# Designing an antibody Fv against a bacterial tautomerase family protein

The target, a bacterial tautomerase family protein: MPLVRIDLSSTRPPAMRRAIADGVHRALVDAIGIPAEDRFQIVTPHAPDELIFDPNHLDVAREDIVYVQITLVTGRRRELKLDLYRRIAANLTEVGVRAGDVFVTLTENALDGWSAGDGQAQLVDLQSVAGTENQQAT

The starting Fv, numbered sequentially along each chain: VH: EVQLQQSGTVLARPGASVKMSCEASGYTSIFRYFHWVKQRPGQGLEWIGAIDPGNGKTSYIQKFKGKAKLTAVTSTTSVYMELSSLTNEDSAVYYCTLSLSGYAMAYWGQGTLVTVSA VL: EIVLTQSPVTLSVTPGDSVSLSCRASRDVGASLHWFQQTSHESPRLLIKYAFLLMSGIPSRFSGSGSGTDFTLSINSVETEDFGMYFCQQSWSKPFTFGGGTKLEIK

Computed backbone of the complex, before any changes:
Amino acid sequence: MPLVRIDLSSTRPPAMRRAIADGVHRALVDAIGIPAEDRFQIVTPHAPDELIFDPNHLDVAREDIVYVQITLVTGRRRELKLDLYRRIAANLTEVGVRAGDVFVTLTENALDGWSAGDGQAQLVDLQSVAGTENQQAT
Amino acid sequence: EVQLQQSGTVLARPGASVKMSCEASGYTSIFRYFHWVKQRPGQGLEWIGAIDPGNGKTSYIQKFKGKAKLTAVTSTTSVYMELSSLTNEDSAVYYCTLSLSGYAMAYWGQGTLVTVSA
Amino acid sequence: EIVLTQSPVTLSVTPGDSVSLSCRASRDVGASLHWFQQTSHESPRLLIKYAFLLMSGIPSRFSGSGSGTDFTLSINSVETEDFGMYFCQQSWSKPFTFGGGTKLEIK
Repeated sequence: MPLVRIDLSSTRPPAMRRAIADGVHRALVDAIGIPAEDRFQIVTPHAPDELIFDPNHLDVAREDIVYVQITLVTGRRRELKLDLYRRIAANLTEVGVRAGDVFVTLTENALDGWSAGDGQAQLVDLQSVAGTENQQAT
Repeated sequence: EVQLQQSGTVLARPGASVKMSCEASGYTSIFRYFHWVKQRPGQGLEWIGAIDPGNGKTSYIQKFKGKAKLTAVTSTTSVYMELSSLTNEDSAVYYCTLSLSGYAMAYWGQGTLVTVSA
Repeated sequence: EIVLTQSPVTLSVTPGDSVSLSCRASRDVGASLHWFQQTSHESPRLLIKYAFLLMSGIPSRFSGSGSGTDFTLSINSVETEDFGMYFCQQSWSKPFTFGGGTKLEIK
């Protein structure tokens, strides 16, 4: 159940902004193995001077940043998370984003850290139904 | 420069099977997907399916499930398609295509002509 | 399966005319729509990826626009080499699908 926030410049065309969102989702499907229909994203364009970044920190050249914040259910192995970062960068490069402009953070929530609607903790409720095995294991 | 080289023309009888190959060269991305596309003479393009050669995972359009089988050697740039139980409807050019990180089919092979006749 | 409907089926023009080719998807495909050209007896060639990105080596008279369900390929001042078939293809959801094509022919 990932939630994705994408913050980027309003100077990037709307079609490019959608291609970016598509690329992030494809990376989650391919690296993490989420179902293709499990897609929750917020794409927010900003005035360029309201996206603040260091152009060289950690020896990465940046010109027009794309911030990608992902909240994911905890439990994925390190190797899958590293593959996710690489796939996001590759997918976004294919749609015209410089790899150095792709800035990804990952936050992991336990099953009780999610309410997908109706004030319910669906992931906890599904896990607590009699005999339901944990589908979160790698 | 990325290049795709496909195997040569096939003449086959109804009911037979054919296996054709596609070899890619000139690329360095580890995130790649091979696709196969059918075109009958004077007709449009039909997507058959795709394979990720890194893990062997395949997908097919429903029409070709059980008809086409995609395989790859996991450490190489070679992929294969086998068509079974051939009929006249299988007479077509079959293209191999490659997408590197996404699913944009940027590179196309020359096509393999399959002719099925009694 | 996502159905792509291309219109017109055939478009007859004189070299120098500017044209627009339409592709409509049966559901939202985001920007995951690509345009191909196929001239006589050749393999298809990718012209535009992700609705708007012109491929390297493709003349600037080609452009693409749209997102969601409605997409357009535009050719500004058609040249004799542009006559042939044009296909759209979606990569939003497997199975991937092609449109039926638009034939661009000399008037």

Every structure and binding outcome here is a prediction, with no affinity measurement behind it.

## The VL loops and their VH partners

We begin with VL V29L and VL A31H, a pair the calculation strongly disfavors. Residues labelled VH or VL are the binder's, and all others are the target's. VL Leu29 makes no lasting contact. VL His31 keeps the backbone hydrogen bond to Asp22 but packs against Arg18 instead of Ala19, while VL Trp92 leaves Asp22. Extra bulk may unsettle this loop. The starting design remains our template, the best so far, on which each step builds.

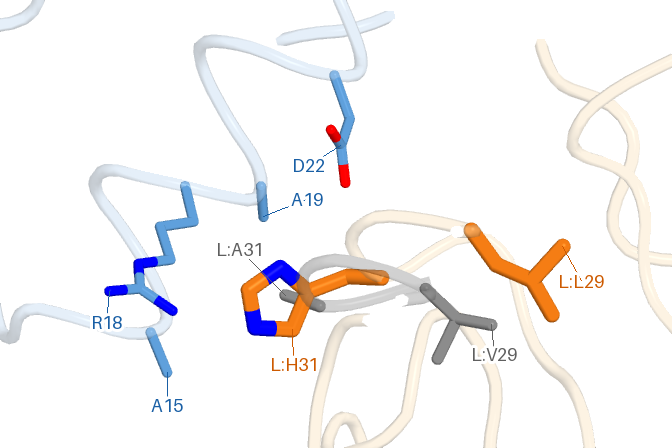
VL A31H and V29L near Ala15, Arg18, Ala19 and Asp22, with old side chains gray, new ones orange and target residues blue. In every panel, a dashed line is a polar contact in that particular model; some don't hold up in repeat predictions, and the text doesn't count them.

With VL D28E and VL Y50R, predicted affinity decreases sharply. In the template, VL Asp28 forms a salt bridge with Arg18, and VL Tyr50 rests against Glu94 and Val95. The variant cannot be placed reliably, so we can only suspect that a longer acid or a lost aromatic ring spoils the fit.

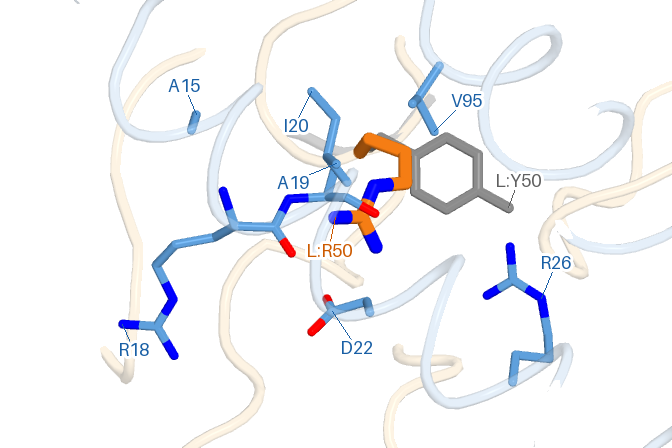
VL Y50R, laid onto the template's pose, near Ala19, Asp22, Arg26 and Val95.

Next come VH G102P and VL S32Q, and the model finds binding far less likely. Proline has no amide hydrogen, and the backbone hydrogen bond from VH 102 to Glu94 disappears, although the ring packs on Asn91 and Glu94. VL Gln32 merely leans on Asp22, where serine made a hydrogen bond. Either mutation could be responsible.

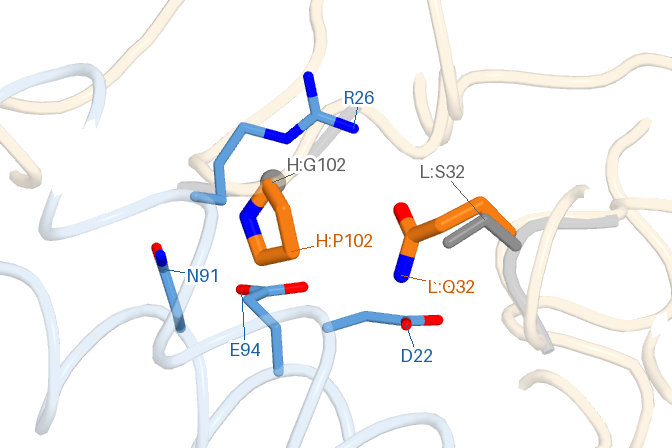
VH G102P and VL S32Q with Asp22, Arg26, Asn91 and Glu94.

VH Y33R with VL D28N is heavily disfavored by the calculation. No dependable pose emerges, but we know what is given up. VH Tyr33 hydrogen-bonds to both Asp30 and Arg87, since a hydroxyl can donate and accept; arginine would suit the acid but could repel Arg87. VL Asn28 lacks the charge that paired with Arg18.

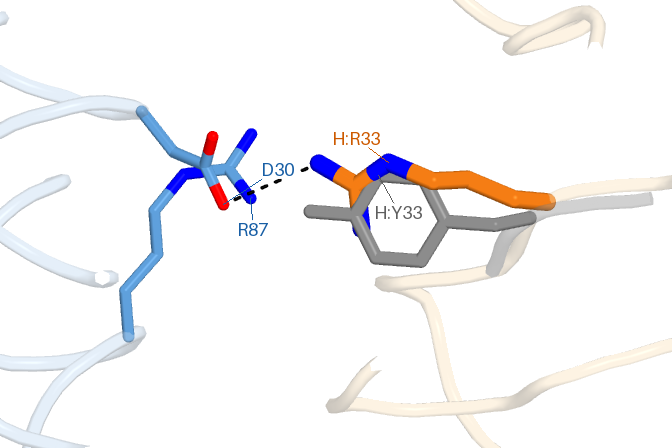
VH Y33R beside Asp30 and Arg87.

Combine VH Y33I with VL S32D, and predicted affinity falls steeply. Again the pose is uncertain. Isoleucine cannot make the tyrosine's hydrogen bonds, and VL Asp32 would put a negative charge where serine bonded to Asp22. The template is still the starting design.

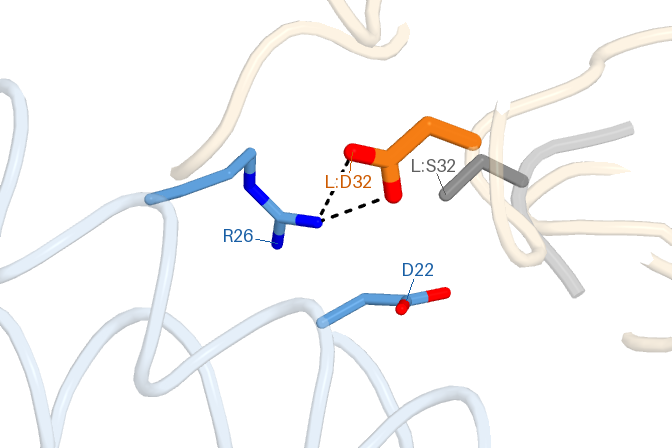
VL S32D beside Asp22 and Arg26.

## CDR-H3 and the neighboring VL loops

Now take VH L100Y, VH G102M and VL F52Y. The calculation favors this trio, which becomes the template. VH Met102 keeps glycine's backbone bond to Glu94 and adds packing against Asp22, Gly23, Arg26, Asn91, Glu94 and Val95. Its flexible side chain appears to fill space between two target helices. VL Tyr52 still packs on Ala15 and Met16, and now hydrogen-bonds to the Val95 backbone. VH Tyr100 only grazes Glu94, and VH Tyr33 loses its hydrogen bonds. Methionine looks important, but this step cannot apportion credit.

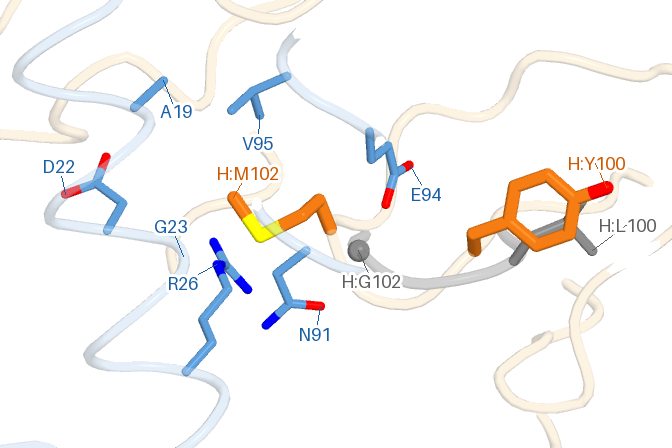
VH G102M and L100Y with Asp22, Gly23, Arg26, Asn91, Glu94 and Val95.

VH Y100A and VH S101A leave predicted affinity essentially unchanged, and we keep the template. Position 100 hardly reaches Glu94 with either side chain. VH Ala101 gives up serine's hydrogen bond to Asn91, and VH Met102 loses some contact, while VL Lys49 gains a salt bridge to Glu94. Neither original side chain seems essential.

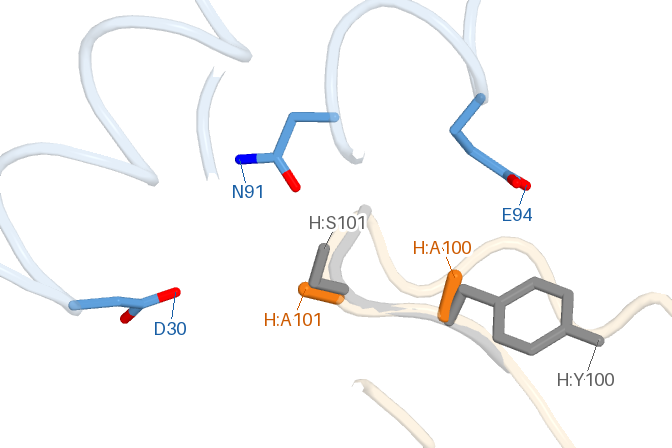
VH S101A and Y100A near Asp30, Asn91 and Glu94.

With VH Y103F and VL A31L, the model rates binding less likely. VH 103 only brushes the target before and after. VL Leu31 packs on Ala15 and Arg18 but loses alanine's contact with Ala19 and backbone bond to Asp22. The salt bridge from VL Asp28 to Arg18 also breaks, suggesting that leucine displaces the loop.

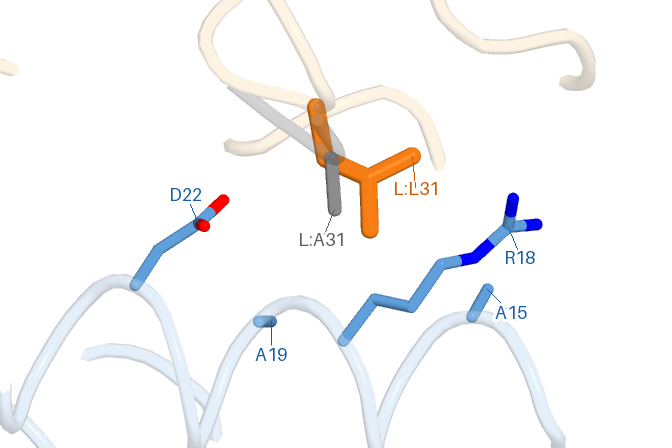
VL A31L among Ala15, Arg18, Ala19 and Asp22.

For VH Y100W and VH A104M, predicted affinity decreases greatly. Both original residues sit at the fringe of Glu94, and the variant has no trustworthy pose. Larger side chains might distort CDR-H3, but the contacts offer no explanation.

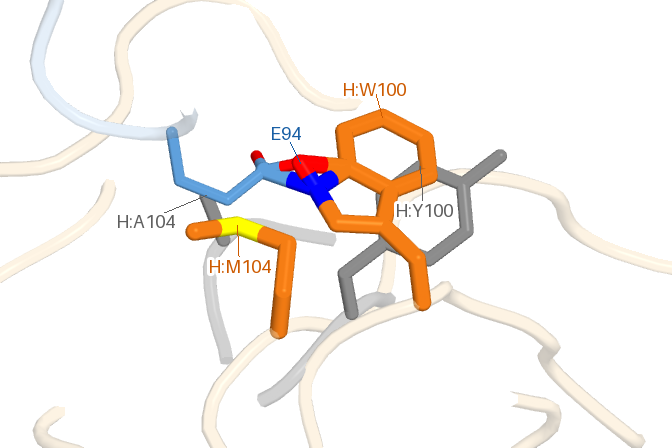
VH Y100W and A104M near Glu94.

VH Y100R and VH M102W are strongly disfavored by the calculation. Yet VH Arg100 forms a salt bridge with Glu94, and VH Trp102 covers methionine's site, reaches Ala19 and hydrogen-bonds to the Asn91 backbone. The backbone bond from VH 102 to Glu94 goes, as does the bond from VL Lys49 to the Glu94 backbone. Perhaps the rigid indole fits poorly; added contacts need not mean a better fit.

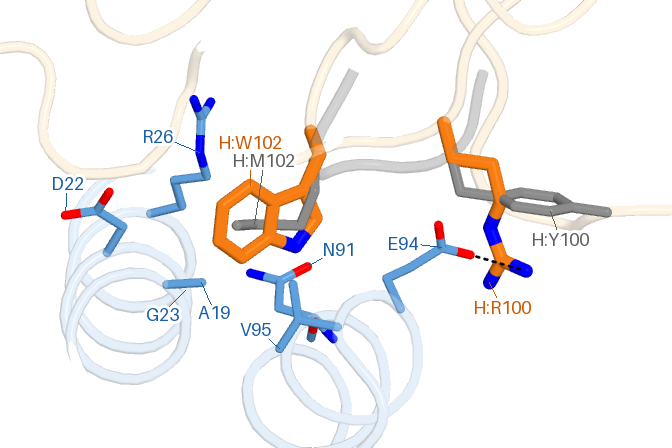
VH M102W and Y100R with Ala19, Gly23, Arg26, Asn91, Glu94 and Val95.

Moving to VL G30R and VL A31P, we see predicted affinity decrease. VL Arg30 brings a positive charge close to Arg18, and VL Pro31 keeps the packing but loses the backbone bond to Asp22. The VL Asp28 salt bridge is lost too. Repulsion and a stiffer backbone are both plausible causes, and the template stands.

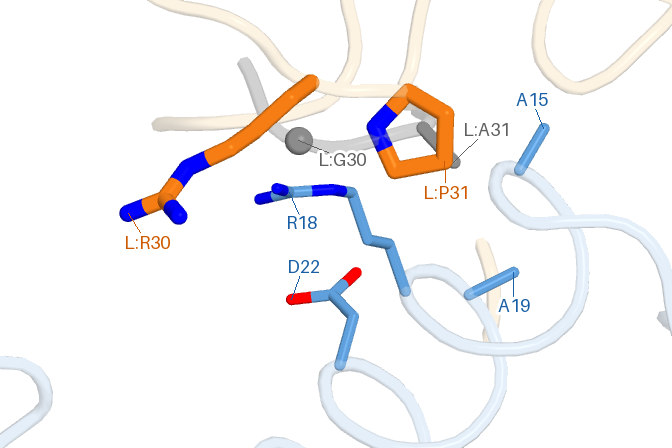
VL A31P and G30R near Ala15, Arg18, Ala19 and Asp22.

## CDR-H1 and the region around Arg26

VH F31Y and VL S91N make binding more likely, by the model, and both enter the template. Phenylalanine packed on Arg87 and Ala90; VH Tyr31 packs on Arg86 and Arg87 and hydrogen-bonds to Asp83. VL Asn91 adds a side-chain hydrogen bond to Arg26 alongside the existing backbone one. VH Tyr33 also regains Arg87, and VH Tyr103 bonds to Asp30. Neutral polar groups seem to suit this surface of mixed charge.

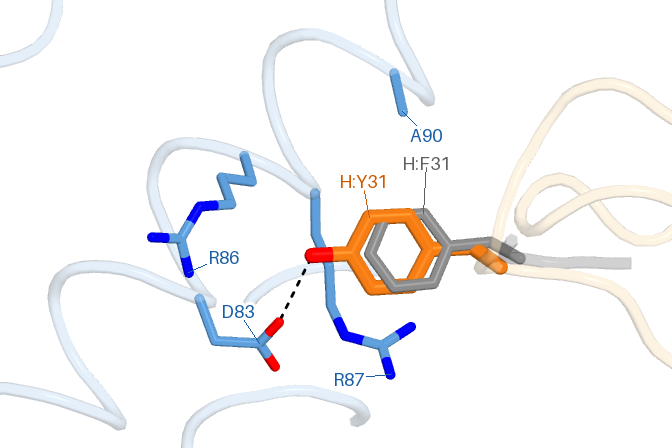
VH F31Y with Asp83, Arg86, Arg87 and Ala90.

The calculation disfavors VL S32T with VL Y50S. VL Ser32 hydrogen-bonded to Asp22 and Arg26, whereas threonine only packs on Asp22. VL Tyr50 packed on Ala19 and Val95 and bonded to Arg26, and serine is too short to do the same. Losing that ring probably leaves a gap.

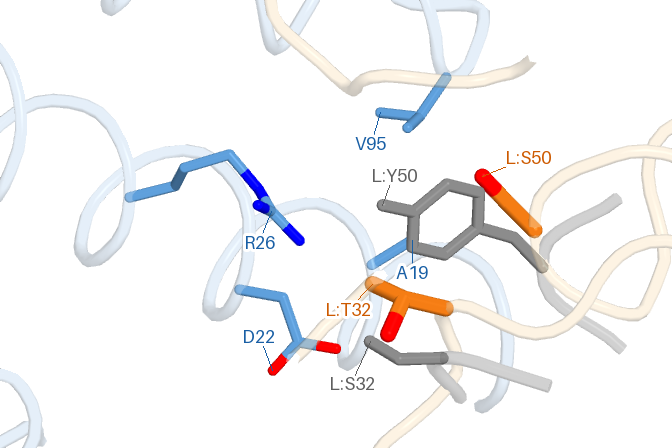
VL Y50S and S32T with Ala19, Asp22, Arg26 and Val95.

Three mutations together, VH Y31R, VL L53I and VL N91D, produce a large drop in predicted affinity. VH Arg31 loses the bond to Asp83 and sits close to the like charge of Arg87. VL Ile53 packs on Val95 as leucine did, and VL Asp91 gains a salt bridge with Arg26. Repulsion at VH 31 is the likeliest explanation, though it is not tested alone.

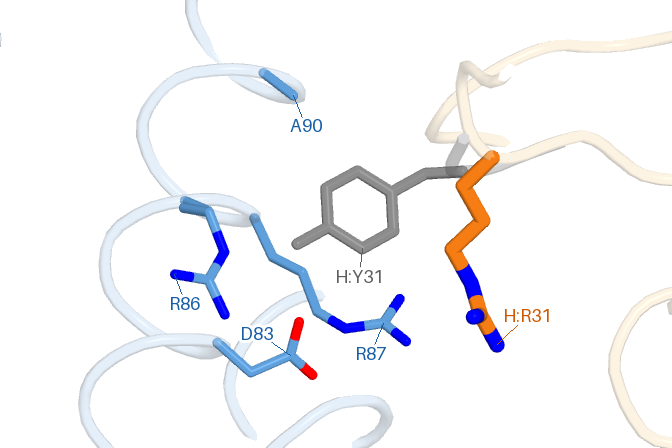
VH Y31R with Asp83, Arg86, Arg87 and Ala90.

With VH Y33R, VH Y103F and VL S32T, predicted affinity decreases, so the template stays. VH Arg33 trades a hydrogen bond to Arg87 for an encounter between like charges. VH Phe103 lacks the hydroxyl that held Asp30, and VL Thr32 again forfeits serine's hydrogen bonds.

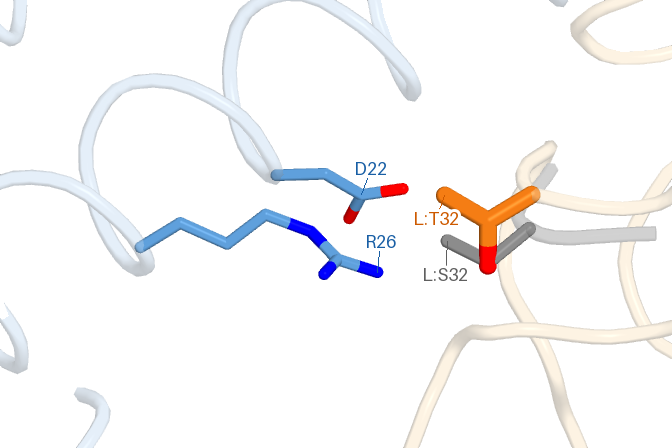
VL S32T beside Asp22 and Arg26.

VH S101G and VL S32G are favored by the calculation and carried forward. VH Gly101 loses the side-chain bond to Asn91 but retains its backbone bond to Glu94, and VL Gly32 has no persistent contact. Meanwhile VH Tyr33 recovers Asp30, VH Met102 regains Val95 while leaving Arg26, and VH Tyr103 packs on Asp30. Trimming the serines may let their neighbors settle. VL 32 thus appears to need smallness more than hydrogen bonding, consistent with the results for glutamine, aspartate and threonine.

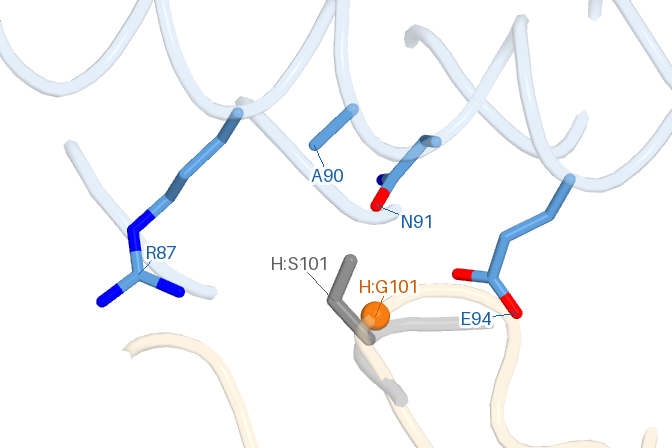
VH S101G near Arg87, Ala90, Asn91 and Glu94.

## The whole interface

The best design carries VH F31Y, L100Y, S101G and G102M with VL S32G, F52Y and S91N. Its pose is confidently modelled, and its predicted binding is far stronger than the starting design's.

Its sequence: VH: EVQLQQSGTVLARPGASVKMSCEASGYTSIYRYFHWVKQRPGQGLEWIGAIDPGNGKTSYIQKFKGKAKLTAVTSTTSVYMELSSLTNEDSAVYYCTLSYGMYAMAYWGQGTLVTVSA VL: EIVLTQSPVTLSVTPGDSVSLSCRASRDVGAGLHWFQQTSHESPRLLIKYAYLLMSGIPSRFSGSGSGTDFTLSINSVETEDFGMYFCQQNWSKPFTFGGGTKLEIK

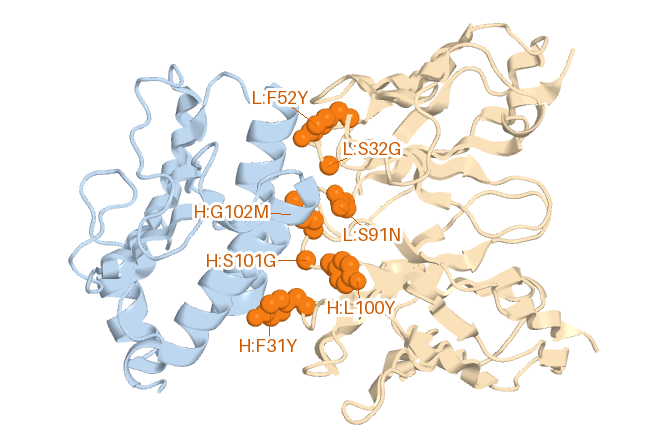
The final complex, target pale blue and binder pale orange, with side chains that differ from the start as orange spheres.

So what does this target want? Bearing in mind that mutations always came in groups, the predictions favor tyrosines against its charged helices: VH Tyr31 at Asp83, Arg86 and Arg87, VH Tyr33 at Asp30 and Arg87, VH Tyr103 at Arg26 and Asp30, and VL Tyr50 at Ala19, Asp22, Arg26 and Val95.

In the center, they favor a flexible hydrophobic residue, VH Met102, against Gly23, Asn91 and Val95, with the backbone at VH 101 and 102 bonding to Glu94. Around it, VL Asp28 pairs with Arg18, VL Asn91 bonds to Arg26, and VL Lys49 to the Glu94 backbone. VL Tyr52 and Leu53 cover the nonpolar patch of Ala15, Met16 and Val95, while VL Trp92 packs on Asp22 and Arg39.

The predictions also favor small residues at VH 101, VL 31 and VL 32. They argue against arginine near Arg18 or Arg87, against proline where the backbone hydrogen-bonds, and against tryptophan at VH 100 or 102.